# Editing a minibinder against FliH

We start with a 67-residue minibinder that lays its second strand alongside a strand of its target, the flagellar assembly protein FliH. Every structure and binding effect here is computed, not measured.

Our target: MVALVRLTSETISILGPGQVVPAASALALLQAEQLLTQAQRDAEALVEEARVSASRIEAAAREAGLREAQVTIQQRLAAIAVASLQVMEQNKERIVDLGLQIARRIIDTTAPDEAAVQIALRTLRVVGHSPVVRLRVAPSLVETVRGRVDEIVPAVTSRAVVEVISDPQINDAGCILETDGGLVDATIESQLTLIESGLRKSLEASK

Our starting design: VIEFDIDDDPDATFYFYDPEEGILAAYRPNRPLPKRERRRFLRRFERRGVLYVRRGDELVPVRIPPD

Predicted complex (target, then binder):
């Protein structure tokens, strides 16, 4: 049996011998091809939209995770504060001493070389345009700070003359600035002393 | 906030906190300075943050009055 196909603008048919394919069938085949092409384009667009949406969801999830971590930390600090009030009535001075020891340990275990440079830089920014004559740091940090003095001095002023010297009484990553207006003590020991004074005042107010 | 007359205690130690830089530090003179120079220096801290003076066991926020 021989199938005869006749194609016109409106007829396409596949039948037995002598049959004519309607033009509507030929149009349907052309429309099917266009639908497949459009479906491929739609699928590609849908995939691209999904990729963009996934990237946005990932970024939003990361930011939400960071906010949740910050809230969790704040909630834990609040819980510590409440627990500290309850325990403070029992062991007020011991808790202050322990809190200061923990704070000192945390500070001391931070990367001391980078901390020394950053504390010096930030302290110089606070002092502003005052000439700084000497920058006192712990003996173990002197070479690091001297090696990075070009990072520290240009951040403040071109008029600053900074000599980095060793001070054996400094045992932390902080510094003391000798300025023409006086000494600025940004040692971690001085900061802990100020925190201790504030905590003891809070304990006395609670009596 | 209390106004503090720097002539009342020329050797006073001041404490300051700069929230922008995250620095808590103490300032004290290392040599006798004229009142004008001490006031000028302390006002730099005052513009950046909060000054304190120790009164016994307390740190009291203070302001340096003009000349």
């Amino acid at each position: 049996m021989v199938a005869l196909v006749r194609l016109t603008s409106e007829t396409i048919s596949i039948l037995g011998p002598g049959q004519v394919v309607p033009a509507a069938s030929a149009l349907a085949l052309l429309q099917a091809e266009q639908l497949l092409t459009q479906a491929q384009r739609d699928a590609e667009a849908l995939v691209e939209e999904a990729r963009v949406s996934a990237s946005r969801i990932e970024a939003a999830a990361r930011e939400a995770g960071l906010r949740e971590a910050q809230v969790t930390i704040q909630q834990r600090l609040a819980a510590i504060a409440v627990a500290s009030l309850q325990v403070m009535e029992q062991n007020k001075e011991r808790i202050v001493d322990l809190g200061l020891q923990i704070a000192r340990r945390i500070i001391d275990t931070t990367a001391p070389d980078e901390a020394a440079v950053q504390i010096a830089l930030r302290t110089l920014r606070v002092v502003g345009h005052s000439p700084v004559v000497r920058l006192r740091v712990a003996p173990s940090l002197v070479e690091t700070v001297r090696g990075r003095v070009d990072e520290i001095v240009p951040a403040v002023t071109s008029r600053a003359v900074v000599e980095v010297i060793s001070d054996p009484q400094i045992n932390d990553a902080g510094c003391i600035l000798e300025t023409d207006g006086g000494l600025v003590d940004a040692t971690i020991e001085s900061q802990l002393t100020l925190i201790e004074s504030g905590l003891r005042k809070s304990l006395e107010a609670s009596k | 906030v209390i106004e503090f007359d720097i002539d009342d205690d020329p050797d006073a130690t001041f404490y300051f906190y700069d929230p922008e830089e995250g620095i808590l530090a103490a300032y004290r003179p290392n040599r006798p300075l004229p009142k004008r120079e001490r006031r000028r220096f302390l006002r730099r801290f005052e513009r950046r943050g909060v000054l304190y003076v120790r009164r016994g066991d307390e740190l009291v926020p203070v302001r340096i009055p003009p000349d």

Binder residues A26 and R28 make backbone hydrogen bonds with target D185 and L183. Around this pairing, binder F16, F45 and I23 meet the target helix carrying R122 and V126, while Y15 and L24 meet the one carrying L194. As we go, any residue numbered above 100 is the target's.

## R44H, D57Q and L59W

The predicted status of this trio: affinity retained from the start. In the binder's helix, H44 trades a hydrogen bond with S130 for bonds to the backbone of V126 and V127. W59 settles against L194 and S197, while Q57 loses faint contacts. The starting design remains the current lead.

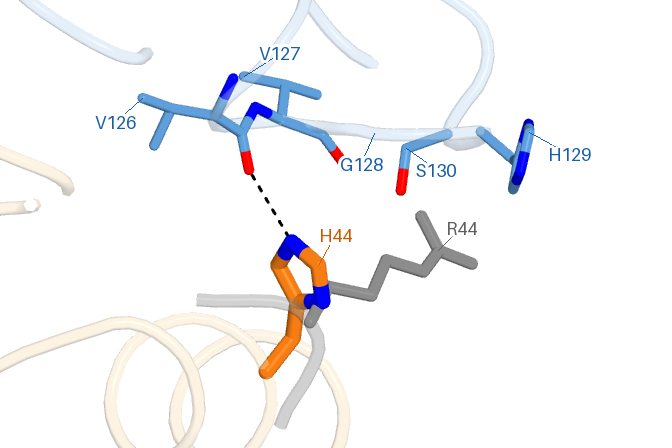
R44H near target V126, V127 and S130, with the old side chain gray, the new one orange and the target's residues blue. Only one of the repeated predictions is pictured each time, with dashes for its possible hydrogen bonds; the description keeps to bonds found in a majority of the models.

## G22D, L24P and A25F

Introduced into this binder, these second-strand edits are a predicted improvement for binding. Where alanine reaches only A186, F25 also covers T123, V126 and V184, plausibly filling a largely hydrophobic space between the target's helix and strand. P24 still meets Q191 and L194, and D22 grazes R122. We cannot apportion credit, and all three enter the current lead.

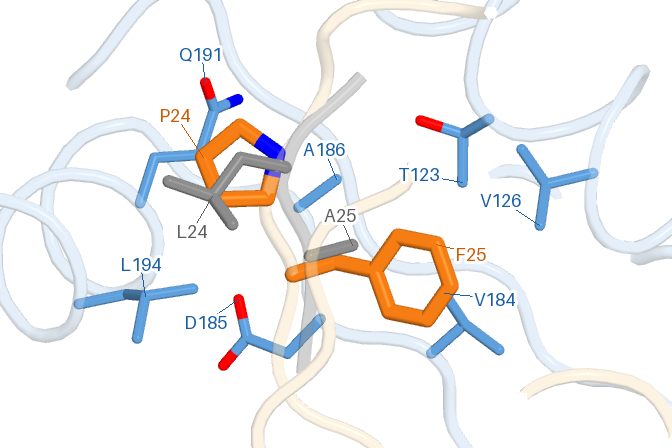
A25F and L24P with target T123, V126, V184, A186, Q191 and L194.

## E21W, I23Y and L59Y

As far as binding the target goes, this set is predicted to be severely detrimental. In the current lead, E21 forms a salt bridge with R125, I23 lies against I119, R122 and T123, and L59 against L194 and S197. The aromatic replacements may be too bulky, but this design cannot be placed reliably, so its contacts are unknown.

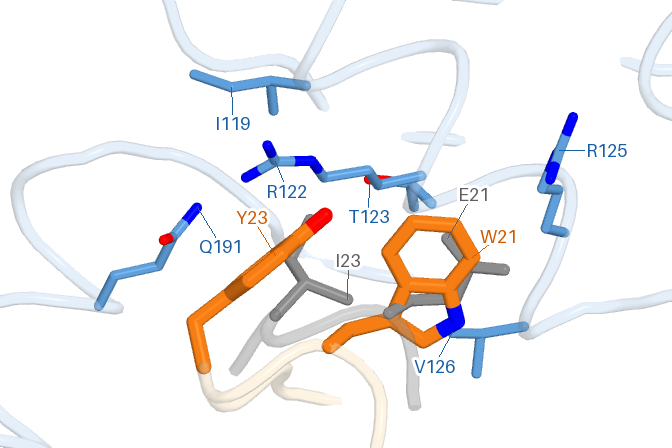
I23Y and E21W with target I119, R122, T123, R125 and V126.

## D18I, Y52F and P61A

Here the status is predicted affinity sharply diminished versus the current lead. I18 and F52 keep their predecessors' partners, V126 and L194, and A61 loses only a glancing touch on K201. Elsewhere, binder N30 loses a backbone hydrogen bond to G181, but the contacts do not readily explain so large a drop.

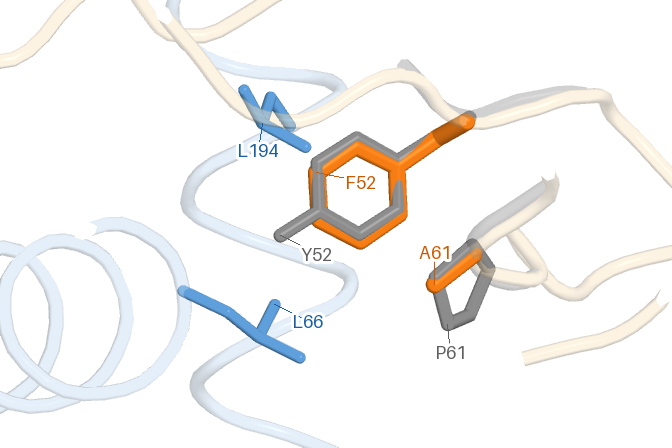
Y52F and P61A near target L66 and L194, with the old binder laid onto the new pose.

## P24L

Put back into this binder, leucine is a neutral change for modelled binding. It keeps Q191 and exchanges L194 for I195, while binder D22 gains salt bridges with R104 and R105. Proline therefore seems unlikely to account for our earlier gain, though it stays in the current lead.

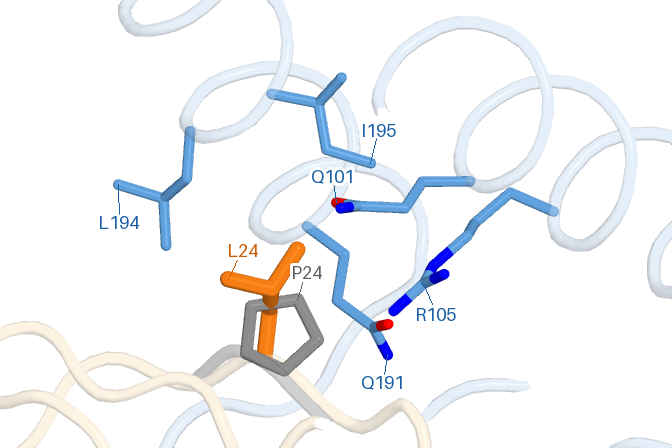
P24L with target Q191, L194 and I195.

## Y17F, F25I and L59T

For binding the target, this combination is computed to be detrimental. I25 holds only V184, giving up the ring's reach to T123, V126 and A186. T59 makes a backbone hydrogen bond to K201 but leaves L194 and S197, and position 17 skims L194 either way. Lost nonpolar packing is a likely cause.

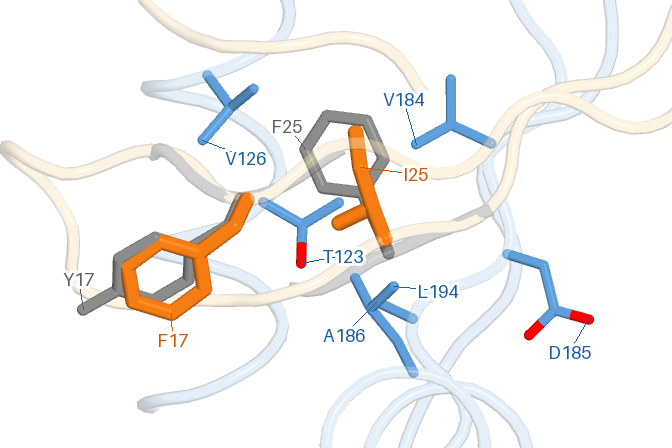
F25I and Y17F with target T123, V126, V184, A186 and L194.

## I23L

The status of I23L: predicted affinity improved over the current lead. Leucine keeps R122 and T123 but touches A186 instead of I119. The two side chains are the same size, so moving the branch farther from the backbone probably gives a better fit. We carry L23 forward.

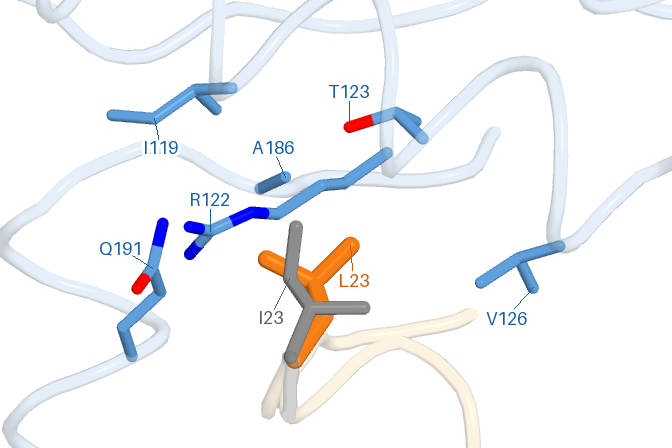
I23L with target I119, R122, T123 and A186.

## L59P

Introduced into the binder's fourth strand, L59P is an expected setback for binding. Leucine rests on T193, L194 and S197, with a backbone hydrogen bond to K201. Proline keeps only S197, plausibly because it is shorter and constrains the backbone.

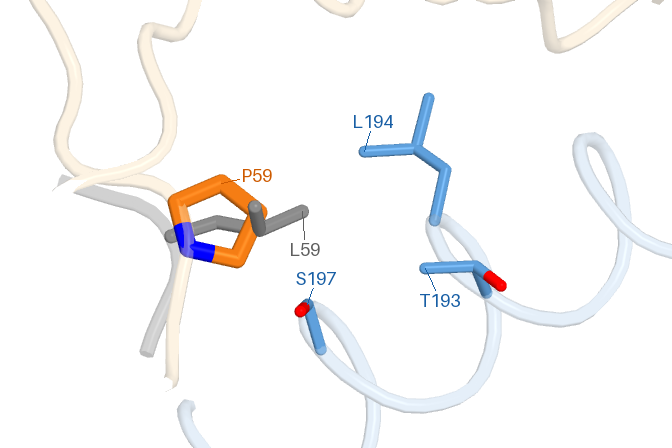
L59P with target T193, L194 and S197.

## P32R

As far as predicted binding goes, P32R is beneficial. Neither proline nor arginine makes a lasting target contact from this loop, so the contacts leave the gain unexplained. R32 joins the current lead.

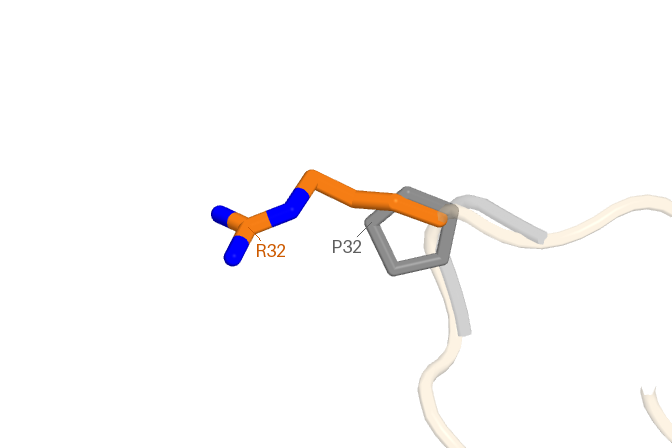
P32R, with no target residue close enough to be drawn.

## F25Y

For F25Y, the status is computed affinity diminished versus the current lead. Tyrosine meets the same V126, V184 and A186, while binder F45 loses V126. The added hydroxyl is probably unwelcome among these nonpolar side chains.

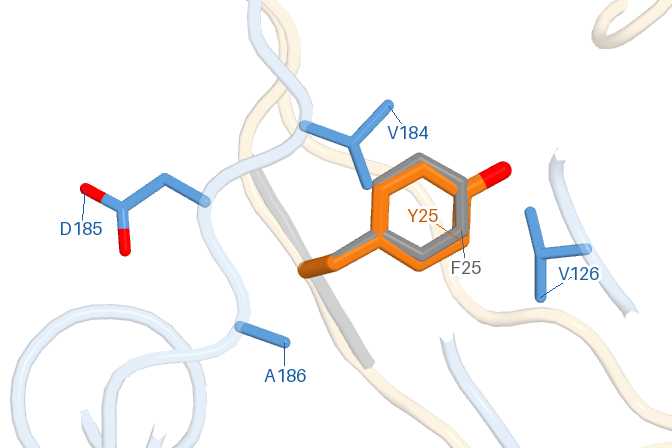
F25Y with target V126, V184, D185 and A186.

## F16V

In this binder, F16V is a neutral change for predicted binding. Both side chains merely brush L194 from the first strand, which suggests the ring now adds little to the interface. We keep F16.

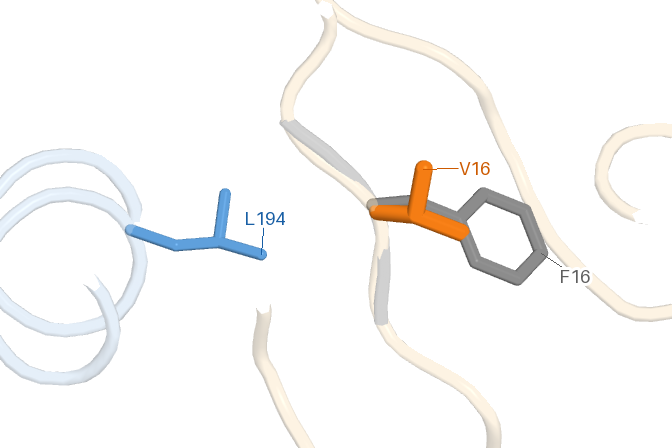
F16V beside target L194.

## F16H, D22G and Y27I

Where binding is concerned, these edits are predicted to be strongly detrimental. Y27 hydrogen-bonds to the backbone of G181 and lies over G181, G182 and V184, whereas I27 only grazes L183. Positions 16 and 22 have marginal contacts before and after. That makes position 27 a suspect, though glycine could also loosen the strand.

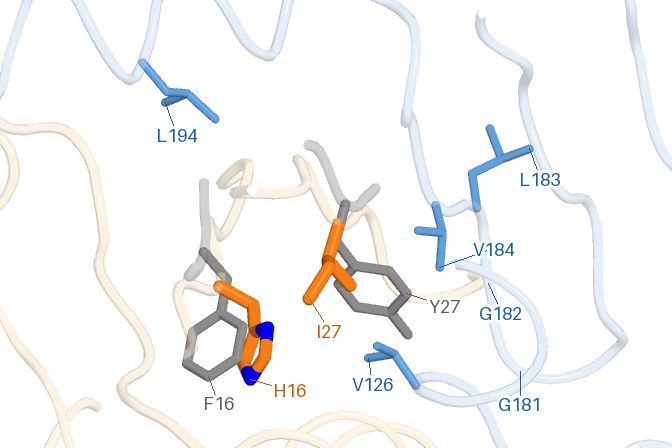
Y27I and F16H with target V126, G181 through V184, and L194.

## L23N

The modelled status of L23N: affinity diminished versus the current lead. Asparagine stays on R122 and hydrogen-bonds to its backbone, but lets go of T123 and A186. Apparently the polar bond does not repay the lost packing.

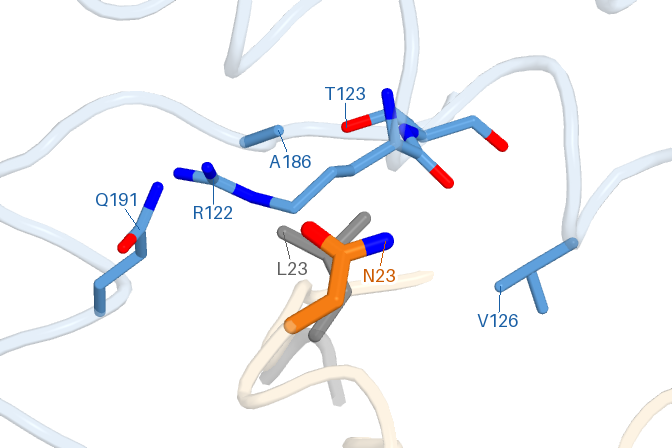
L23N with target R122, T123 and A186.

## Y15H

Introduced into the first strand, Y15H is expected to be neutral for binding. Histidine leans on T193 just as tyrosine does, so a smaller ring seems sufficient. The current lead keeps Y15.

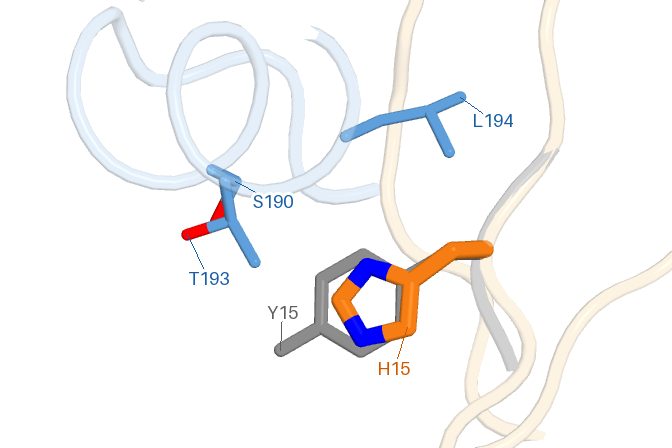
Y15H with target S190, T193 and L194.

## Y27L

As far as computed binding goes, Y27L is neutral. Leucine gives up G182 and the hydrogen bond to G181 but holds V184. Meanwhile binder R28 gains a salt bridge with D185, and L33 reaches G181, which may compensate. We stay with Y27.

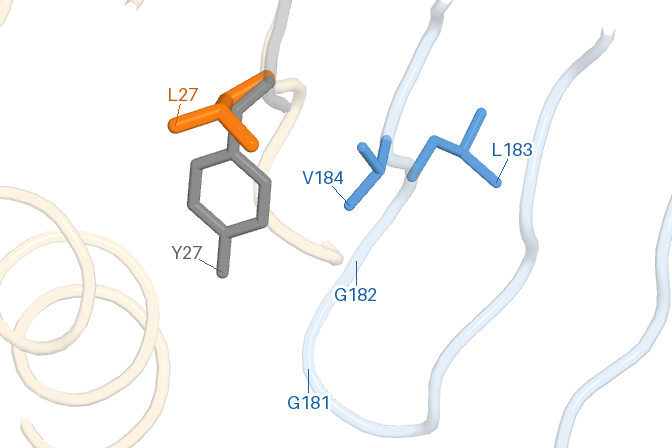
Y27L with target G181 through V184.

## D18E, Y27P and L59Q

The status of this design: predicted affinity greatly diminished. E18 leaves V126 for a salt bridge with R122, and Q59 retains only the backbone bond to K201. P27 loses tyrosine's contacts, just skimming L183 and V184. Proline may distort the paired strand, but all three positions lose packing.

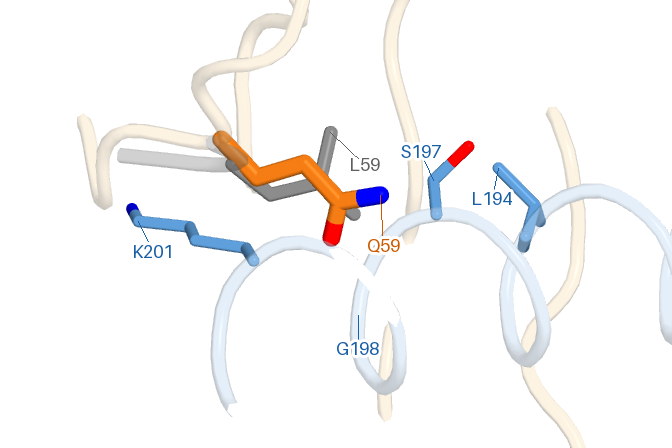
L59Q near target L194, S197 and K201, with the old binder laid onto the new pose.

## E21I, F25V and Y27R

Introduced together, these edits are a major setback for predicted binding. I21 cannot form the salt bridge with R125, V25 no longer reaches V126, and R27 replaces tyrosine's hydrogen bond and packing with faint contacts. Any of these losses could contribute.

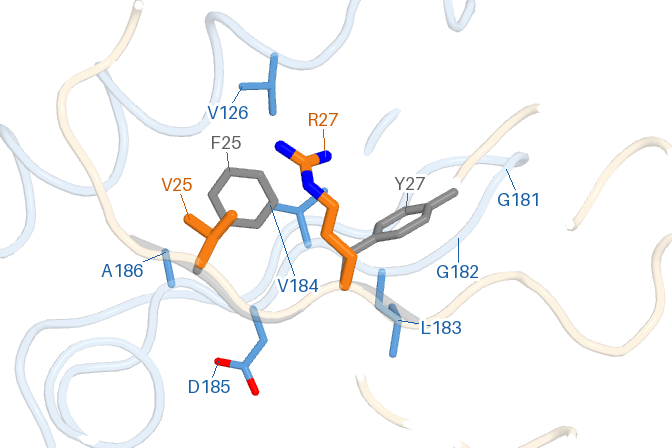
F25V and Y27R with target V126 and G181 through A186.

## G22D, I23L, L24P, A25F and P32R together

Our best design carries these five edits and is predicted to bind far better than the start, with an interface modelled with confidence.

Its sequence: VIEFDIDDDPDATFYFYDPEEDLPFAYRPNRRLPKRERRRFLRRFERRGVLYVRRGDELVPVRIPPD

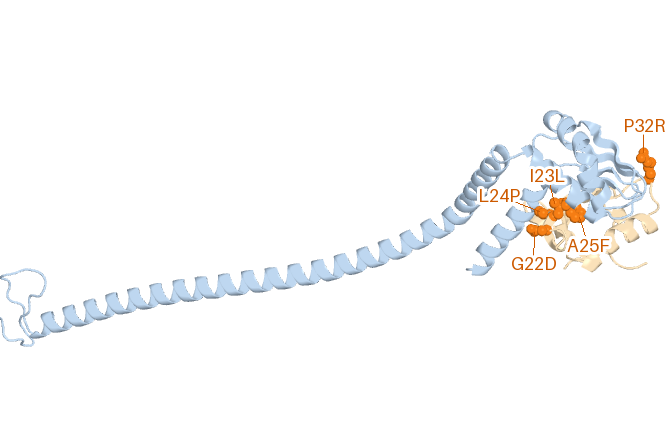
The whole final complex, with the target pale blue, the binder pale orange and side chains that differ from the start as orange spheres.

So what does FliH want from a binder? The predictions favor a strand paired with target L183 and D185 through binder positions 26 and 28, supported by well-shaped nonpolar side chains. They prefer leucine at 23, against R122, T123 and A186, and phenylalanine at 25, spanning V126, V184 and A186. Tyrosine or leucine serves at 27, and leucine at 59 covers the target helix around L194. The best design also keeps E21 paired with R125, though no edit isolates that bridge, and has arginine at 32 for reasons the contacts do not reveal.

Binder positions 15, 16 and 24 tolerate the single edits tried. The predictions advise against adding polarity at 23 or 25 and against proline at 59. Less certainly, because the evidence comes from combined edits, they also disfavor shrinking 25 or placing isoleucine, proline or arginine at 27.